# Nanobody recognition of the tazA carrier domain

The surface covered by this nanobody lies on the carrier domain of tazA, a non-reducing polyketide synthase from Aspergillus terreus. It spans helices and loops, where acidic side chains surround exposed leucines and glycines leave the backbone open to approach.

Target sequence: SKVPGIVVEVLAELSGVEPDAIKMSTKLADIGIDSLVGMEMVHDLESKCECSLDMDEMAEVVTVNDVVQCVHKTL

Starting nanobody: QLQLVESGGGLVQAGGSMRLSCAASRNVISYIMGWHRQAPGKQRELVAKIDNIGANYADSVKGRFTISRDNTKNTVYLQMNSLKVEDTAVYYCAARRYGERAWYWGQGTQVTVSS

In silico complex, binder last:
Amino acid sequence: SKVPGIVVEVLAELSGVEPDAIKMSTKLADIGIDSLVGMEMVHDLESKCECSLDMDEMAEVVTVNDVVQCVHKTL
Amino acid sequence: QLQLVESGGGLVQAGGSMRLSCAASRNVISYIMGWHRQAPGKQRELVAKIDNIGANYADSVKGRFTISRDNTKNTVYLQMNSLKVEDTAVYYCAARRYGERAWYWGQGTQVTVSS
């Protein structure tokens, strides 16, 4: 699946953190993804993955893996 | 073109305090502002960031460091208390405008915490 790579790419761009430092277990808060940046993240992921993410599910994500799973559900 | 200049770094004993400043060349109210650090042999990591809704901190610095901003002076601060030897690093000011993906970085300021 290409989804983990796409998620890491988006998060690196939004956070300024190197892609190699972003792991599936990384908490979004630890790389500065708050609700404001989280809206940017959702927008970018919907565009890159050509999907429509469930905002109730996205409100519950904590880790990078949680984001990956939310994207997978839509594919 | 946004330019960022850090100041306030230097040598400090463990348990001490230090305040870093980051002067921006223009108004930064629409920017996400942050501090990152890179210790020798390690990857650069987020320390703290601040935007219009709040601040975020790395777990390793929570309760010890405080990020703040003064938009009238186009300046962002990092107050570092209870410093530890492992806080030794080059500290970089970083900024990104909301809605854009380009990051701007300062040249860095060295913080050295001695035991």

Residues are numbered sequentially along each chain, without an antibody numbering scheme. All structures were predicted, and all outcomes were computed from them rather than measured.

In the starting complex, the binder's third complementarity-determining loop, CDR3, set Arg96, Arg101 and Trp103 around target Leu14, with the arginines also reaching acidic residues on a nearby helix. Binder Tyr98 lay against target Leu36 and Glu40. In CDR2, Lys49, Asp51, Ile53 and Asn56 faced the target's stretch from Gly32 to Leu36, while framework Arg44 paired with target Glu18.

## 1. Asn56Leu

The Asn56Leu mutation was predicted to strengthen binding, and this candidate became the current lead. Like the asparagine, the new CDR2 leucine rested on target Gly32, while binder Ile53 lost its contact with target Ser35. A nonpolar side chain may suit the flat glycine surface, although the contacts offered no clear explanation.

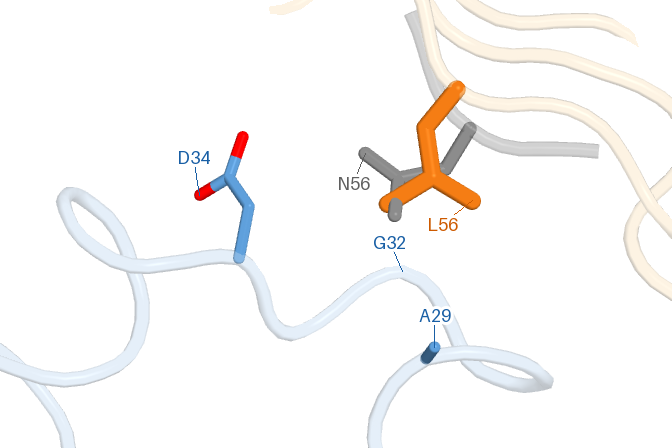
Asn56Leu, with the old side chain in gray, the new one in orange, and target Ala29, Gly32 and Asp34 in blue. The close-ups each come from a single predicted structure, whose polar contacts are dashed; only those that persist from model to model count as bonds in the text.

## 2. Ile53Asn and Trp103Gln

With Ile53Asn and Trp103Gln, predicted binding was far weaker. In the current lead, the isoleucine touched target Leu36, and the tryptophan covered target Leu14 to Gly16 while hydrogen-bonding to the Glu13 backbone. The candidate could not be placed reliably, perhaps because two polar amides could not replace that nonpolar surface.

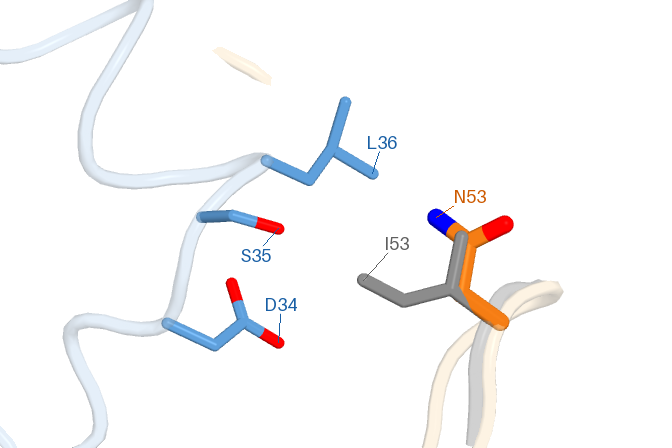
Ile53Asn overlaid on the earlier design's pose, beside target Asp34, Ser35 and Leu36.

## 3. Leu56Phe and Tyr98Phe

Leu56Phe with Tyr98Phe left the ranking essentially unchanged, so the current lead was kept. Binder Phe56 lay against target Asp30 instead of Gly32. Phe98 retained the contact with target Leu36 and added Glu40, while binder Gln43 left target Ala21. The tyrosine hydroxyl appeared dispensable here, though opposing effects could have cancelled.

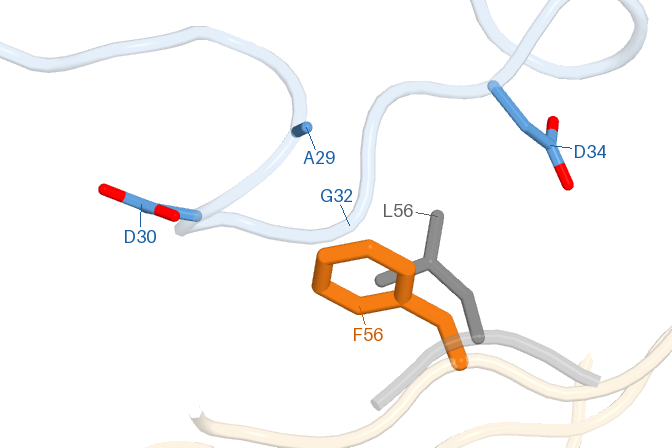
Leu56Phe with target Ala29, Asp30, Gly32 and Asp34.

## 4. Ile53Ser and Trp103Tyr

The candidate carrying Ile53Ser and Trp103Tyr ranked far worse. The small serine only grazed target Leu36, against which isoleucine had packed. Tyrosine still covered target Ser15 and Gly16, but lost Leu14 and moved its backbone hydrogen bond from Glu13 to Ser15. Reduced coverage of either target leucine could account for the decline.

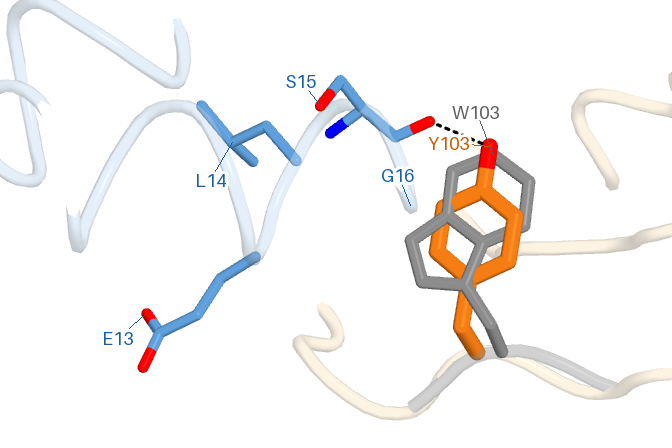
Trp103Tyr beside target Glu13, Leu14, Ser15 and Gly16.

## 5. Tyr98Asn and Arg101Lys

Together, Tyr98Asn and Arg101Lys were predicted to weaken binding. Asparagine scarcely reached target Leu36, the tyrosine's partner. Lysine touched target Glu13 and Leu14 and kept the salt bridge to Asp44, but lost the one to Glu40. Arginine's broad guanidinium group may span these carboxylates more readily than lysine's compact ammonium group.

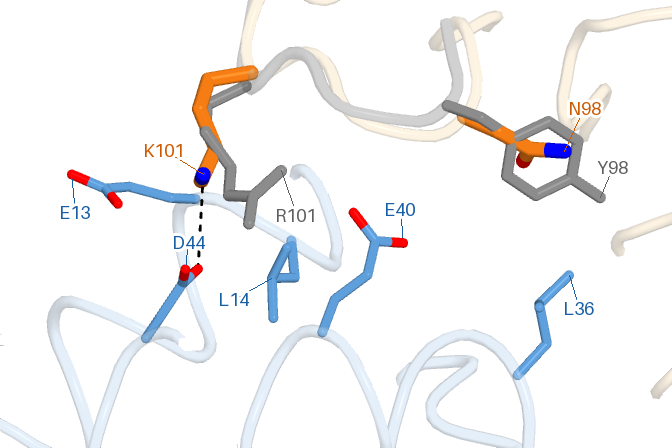
Tyr98Asn and Arg101Lys with target Leu14, Leu36, Glu40 and Asp44.

## 6. Arg96Phe and Trp103Arg

The combination of Arg96Phe and Trp103Arg was far inferior by the score. No dependable binding arrangement emerged. Phenylalanine could supply neither Arg96's salt bridge to target Glu40 nor its hydrogen bond to the Leu14 backbone. At binder position 103, a flexible cation was probably a poor substitute for the flat indole ring.

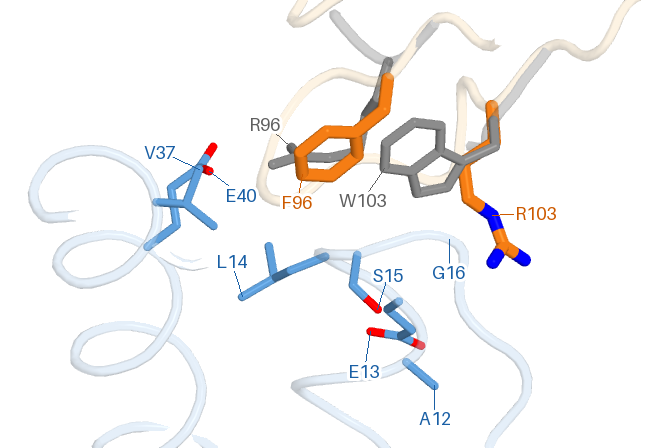
Arg96Phe and Trp103Arg superimposed on the earlier pose, near target Glu13, Leu14, Gly16 and Glu40.

## 7. Asp51Tyr and Trp103Ser

Asp51Tyr with Trp103Ser made predicted binding much weaker and left the binder's placement uncertain. Tyrosine removed a negative charge close to target Asp34, which might seem helpful, but it also added bulk. Serine lacked the ring that had covered target Leu14 to Gly16. The two effects could not be separated.

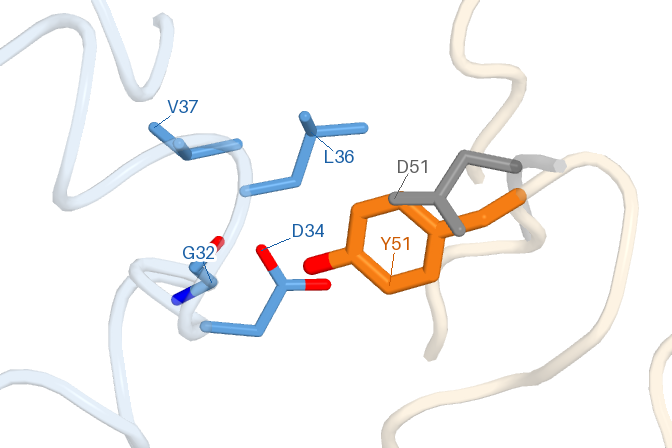
Asp51Tyr laid onto the earlier pose, with target Gly32, Asp34, Leu36 and Val37.

## 8. Tyr98Phe and Arg101Asn

Pairing Tyr98Phe with Arg101Asn gave a far worse ranking and no convincing model of the complex. Phenylalanine had been tolerated beside target Leu36 in candidate 3, so Arg101Asn was the likelier cause. A short, neutral amide could not reproduce the salt bridges to target Glu40 and Asp44.

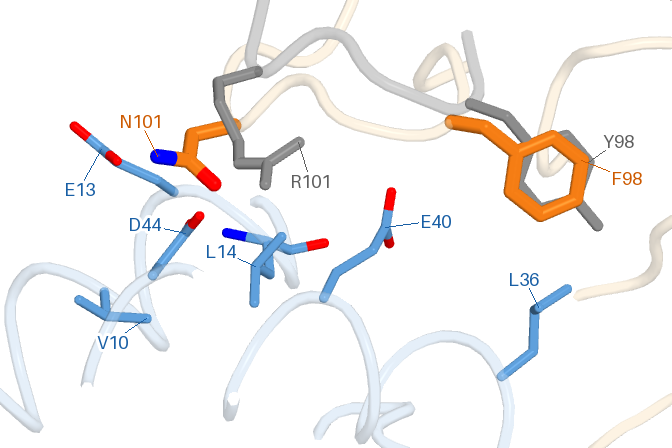
Tyr98Phe and Arg101Asn overlaid on the earlier pose, near target Leu14, Leu36, Glu40 and Asp44.

## 9. Arg96Leu

On its own, Arg96Leu was predicted to weaken binding greatly, and the binder had no reliable orientation. The arginine had packed against target Leu14, hydrogen-bonded to its backbone and paired with Glu40. Leucine could offer only packing, suggesting that this position needed arginine's reach and polar tip as well.

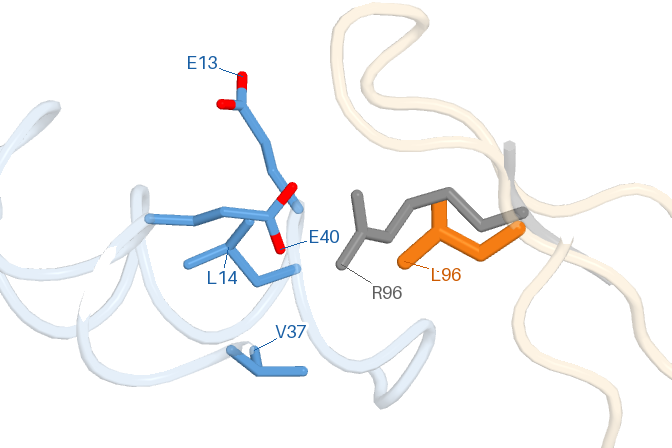
Arg96Leu placed on the earlier pose, with target Glu13, Leu14, Val37 and Glu40.

## 10. Leu56Trp and Tyr98Arg

Leu56Trp with Tyr98Arg ranked far below the current lead. Tryptophan stayed on target Gly32 and gained a hydrogen bond to the Ala29 backbone, but binder Leu46 lost target Ile31. Arg98 merely brushed target Leu36 and Glu40, forming no salt bridge. The lost packing may have outweighed the added hydrogen bond.

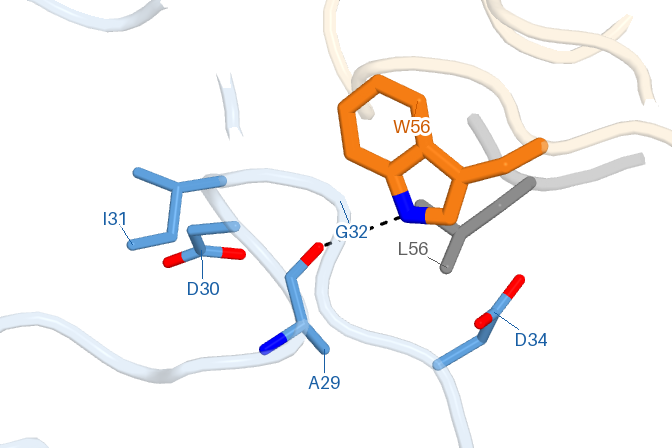
Leu56Trp beside target Ala29, Asp30, Ile31, Gly32 and Asp34.

## 11. Asp51Asn

Predicted binding was far weaker after the single mutation Asp51Asn. Locally the exchange looked favorable, since a hydrogen bond to target Asp34 replaced a close approach of like charges. However, binder Lys49 lost its hydrogen bond to the target Gly32 backbone. Asp51 may have helped position that lysine, though the contacts did not fully explain so large a decline.

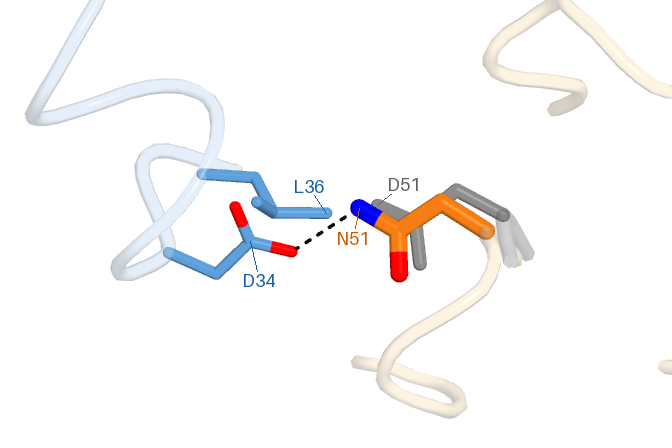
Asp51Asn with target Asp34 and Leu36.

## 12. Lys49Gln and Asp51His

Lys49Gln with Asp51His was superior by the score, and both joined Leu56 in the current lead. Glutamine gave up the salt bridge to target Asp34 but preserved the packing and backbone hydrogen bond at Gly32. Histidine hydrogen-bonded to target Asp34 and lay against it and Leu36. Replacing both opposite charges together may have avoided leaving either unpartnered.

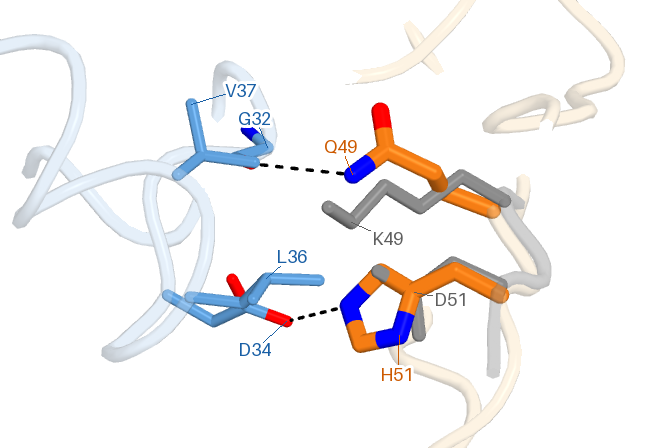
Lys49Gln and Asp51His near target Gly32, Asp34, Leu36 and Val37.

## 13. Tyr98Gly and Arg101Tyr

Introducing Tyr98Gly and Arg101Tyr sharply weakened predicted binding. Glycine surrendered the ring's contact with target Leu36 and hardly met Glu40. Tyr101 packed against target Glu13, Leu14 and Asp44, but offered only a hydrogen bond to Asp44 in place of the arginine's salt bridges. Lost packing, lost charge and a looser CDR3 could all have contributed.

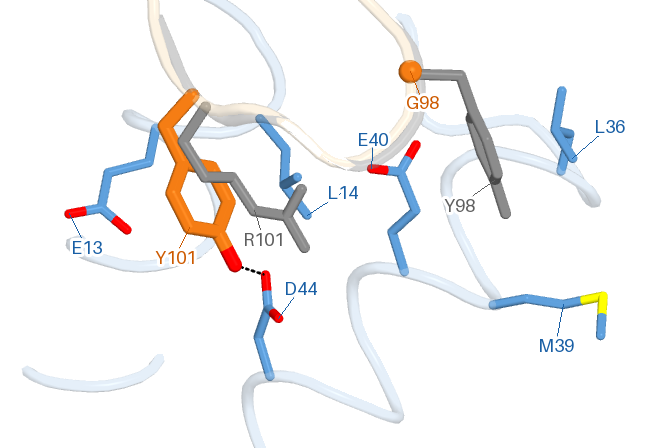
Tyr98Gly and Arg101Tyr with target Leu14, Leu36, Glu40 and Asp44.

## 14. Ser30Asp and His51Asp

The candidate combining Ser30Asp with the reversion His51Asp ranked better and became the current lead. Binder position 30, in CDR1, made no persistent target contact before or after. Asp51 kept contact with target Leu36 but traded the hydrogen bond to Asp34 for a like-charge approach, while binder Ile53 gained packing on target Asp34 and Ser35. A closer fit of CDR2 may have helped, but neither mutation could be credited alone.

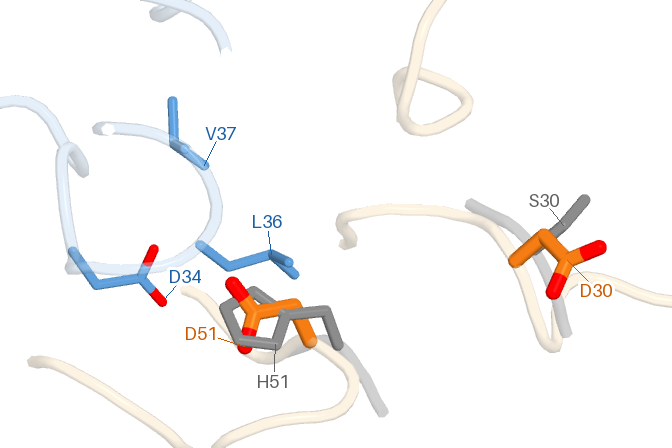
Ser30Asp and His51Asp, shown with target Asp34, Leu36 and Val37.

## 15. Asp51Leu and Arg96Leu

Asp51Leu with Arg96Leu was far inferior by the score and yielded no trustworthy pose. The leucines removed both the like charge near target Asp34 and the complementary charge at Glu40. Since Arg96Leu alone had caused a similar fall, this candidate revealed little about leucine at binder position 51.

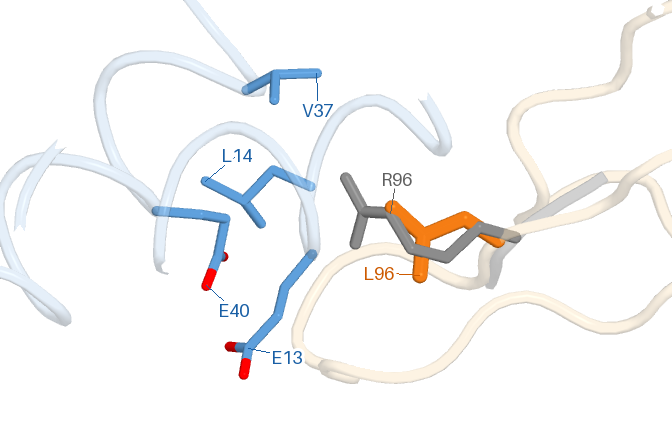
Arg96Leu near target Glu13, Leu14, Val37 and Glu40.

## 16. Tyr98His and Trp103Leu

With Tyr98His and Trp103Leu, the ranking was much worse and the complex poorly defined. In the current lead, Tyr98 packed against target Leu36 and Glu40 and hydrogen-bonded to the Leu36 backbone. Histidine may have been too short to do the same, while leucine lacked Trp103's broad face and its hydrogen-bond donor for the target Glu13 backbone.

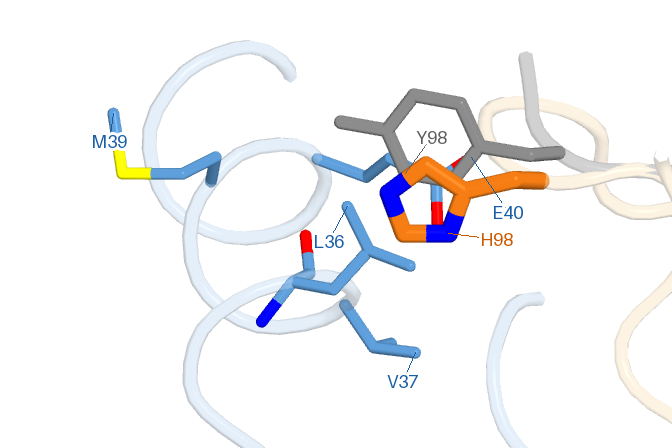
Tyr98His superimposed on the earlier pose, beside target Leu36, Val37, Met39 and Glu40.

## 17. Arg96Lys and Tyr98Arg

Arg96Lys and Tyr98Arg together were predicted to weaken binding severely, with no credible placement of the binder. Lysine retained the charge that had paired with target Glu40 but had a different hydrogen-bonding geometry, and arginine replaced the ring on target Leu36. Positive charge alone seemed insufficient, even on this acidic surface.

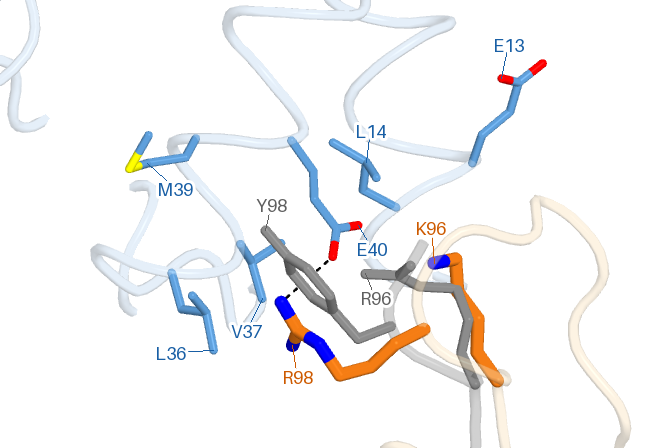
Arg96Lys and Tyr98Arg with target Leu14, Leu36 and Glu40.

## 18. Ile53Thr and Leu56Phe

Ile53Thr with Leu56Phe ranked far worse. Threonine hydrogen-bonded to target Asp34 and still touched Leu36, but lost isoleucine's packing on Asp34 and Ser35. Phenylalanine met target Ala29 and Asp30 instead of Gly32. Binder Gln49 also lost its packing on Gly32, and Tyr98 its hydrogen bond to target Leu36. The tolerance of Phe56 in candidate 3 pointed toward threonine as the cause, although the background differed.

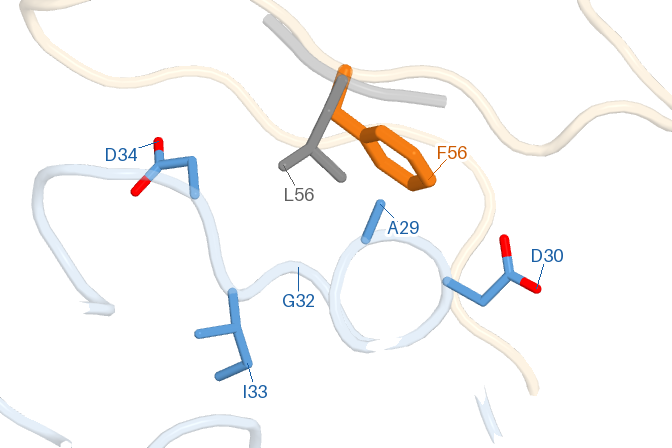
Leu56Phe beside target Ala29, Asp30, Gly32, Ile33 and Asp34.

## What the target favors in a binder

Candidate 14 was the best of the series, ranking far above the start with a confidently predicted interface. It carried Ser30Asp, Lys49Gln and Asn56Leu.

Final nanobody: QLQLVESGGGLVQAGGSMRLSCAASRNVIDYIMGWHRQAPGKQRELVAQIDNIGALYADSVKGRFTISRDNTKNTVYLQMNSLKVEDTAVYYCAARRYGERAWYWGQGTQVTVSS

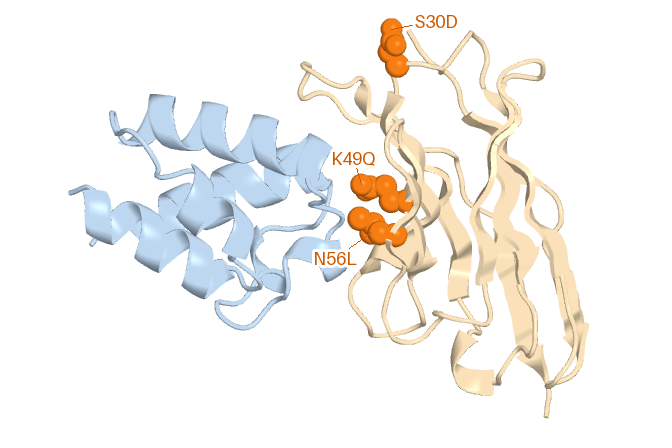
The final complex, with the target in pale blue, the binder in pale orange and side chains that differ from the start as orange spheres.

The predictions favored a CDR3 that combined charge pairing with broad packing. Binder Arg96 linked the target Leu14 backbone to Glu40, and Arg101 bridged target Glu40 and Asp44. Trp103 covered target Leu14 to Gly16, while tyrosine, or possibly phenylalanine, at binder position 98 covered target Leu36. Of these positions, only 96 was mutated alone.

In CDR2, the preferred arrangement placed Ile53 over target Asp34 to Leu36, Leu56 against target Gly32, and a hydrogen-bond donor, Gln49, at that glycine's backbone. Binder position 51 appeared to depend on its neighbors, and aspartate remained there despite the nearby target Asp34.

The predictions argued against removing the arginines at binder positions 96 and 101, replacing Trp103, or putting small or strongly polar residues at 53 and 98. Several candidates gained a hydrogen bond yet ranked far worse, so a new contact was best weighed against the packing and pairing lost with it.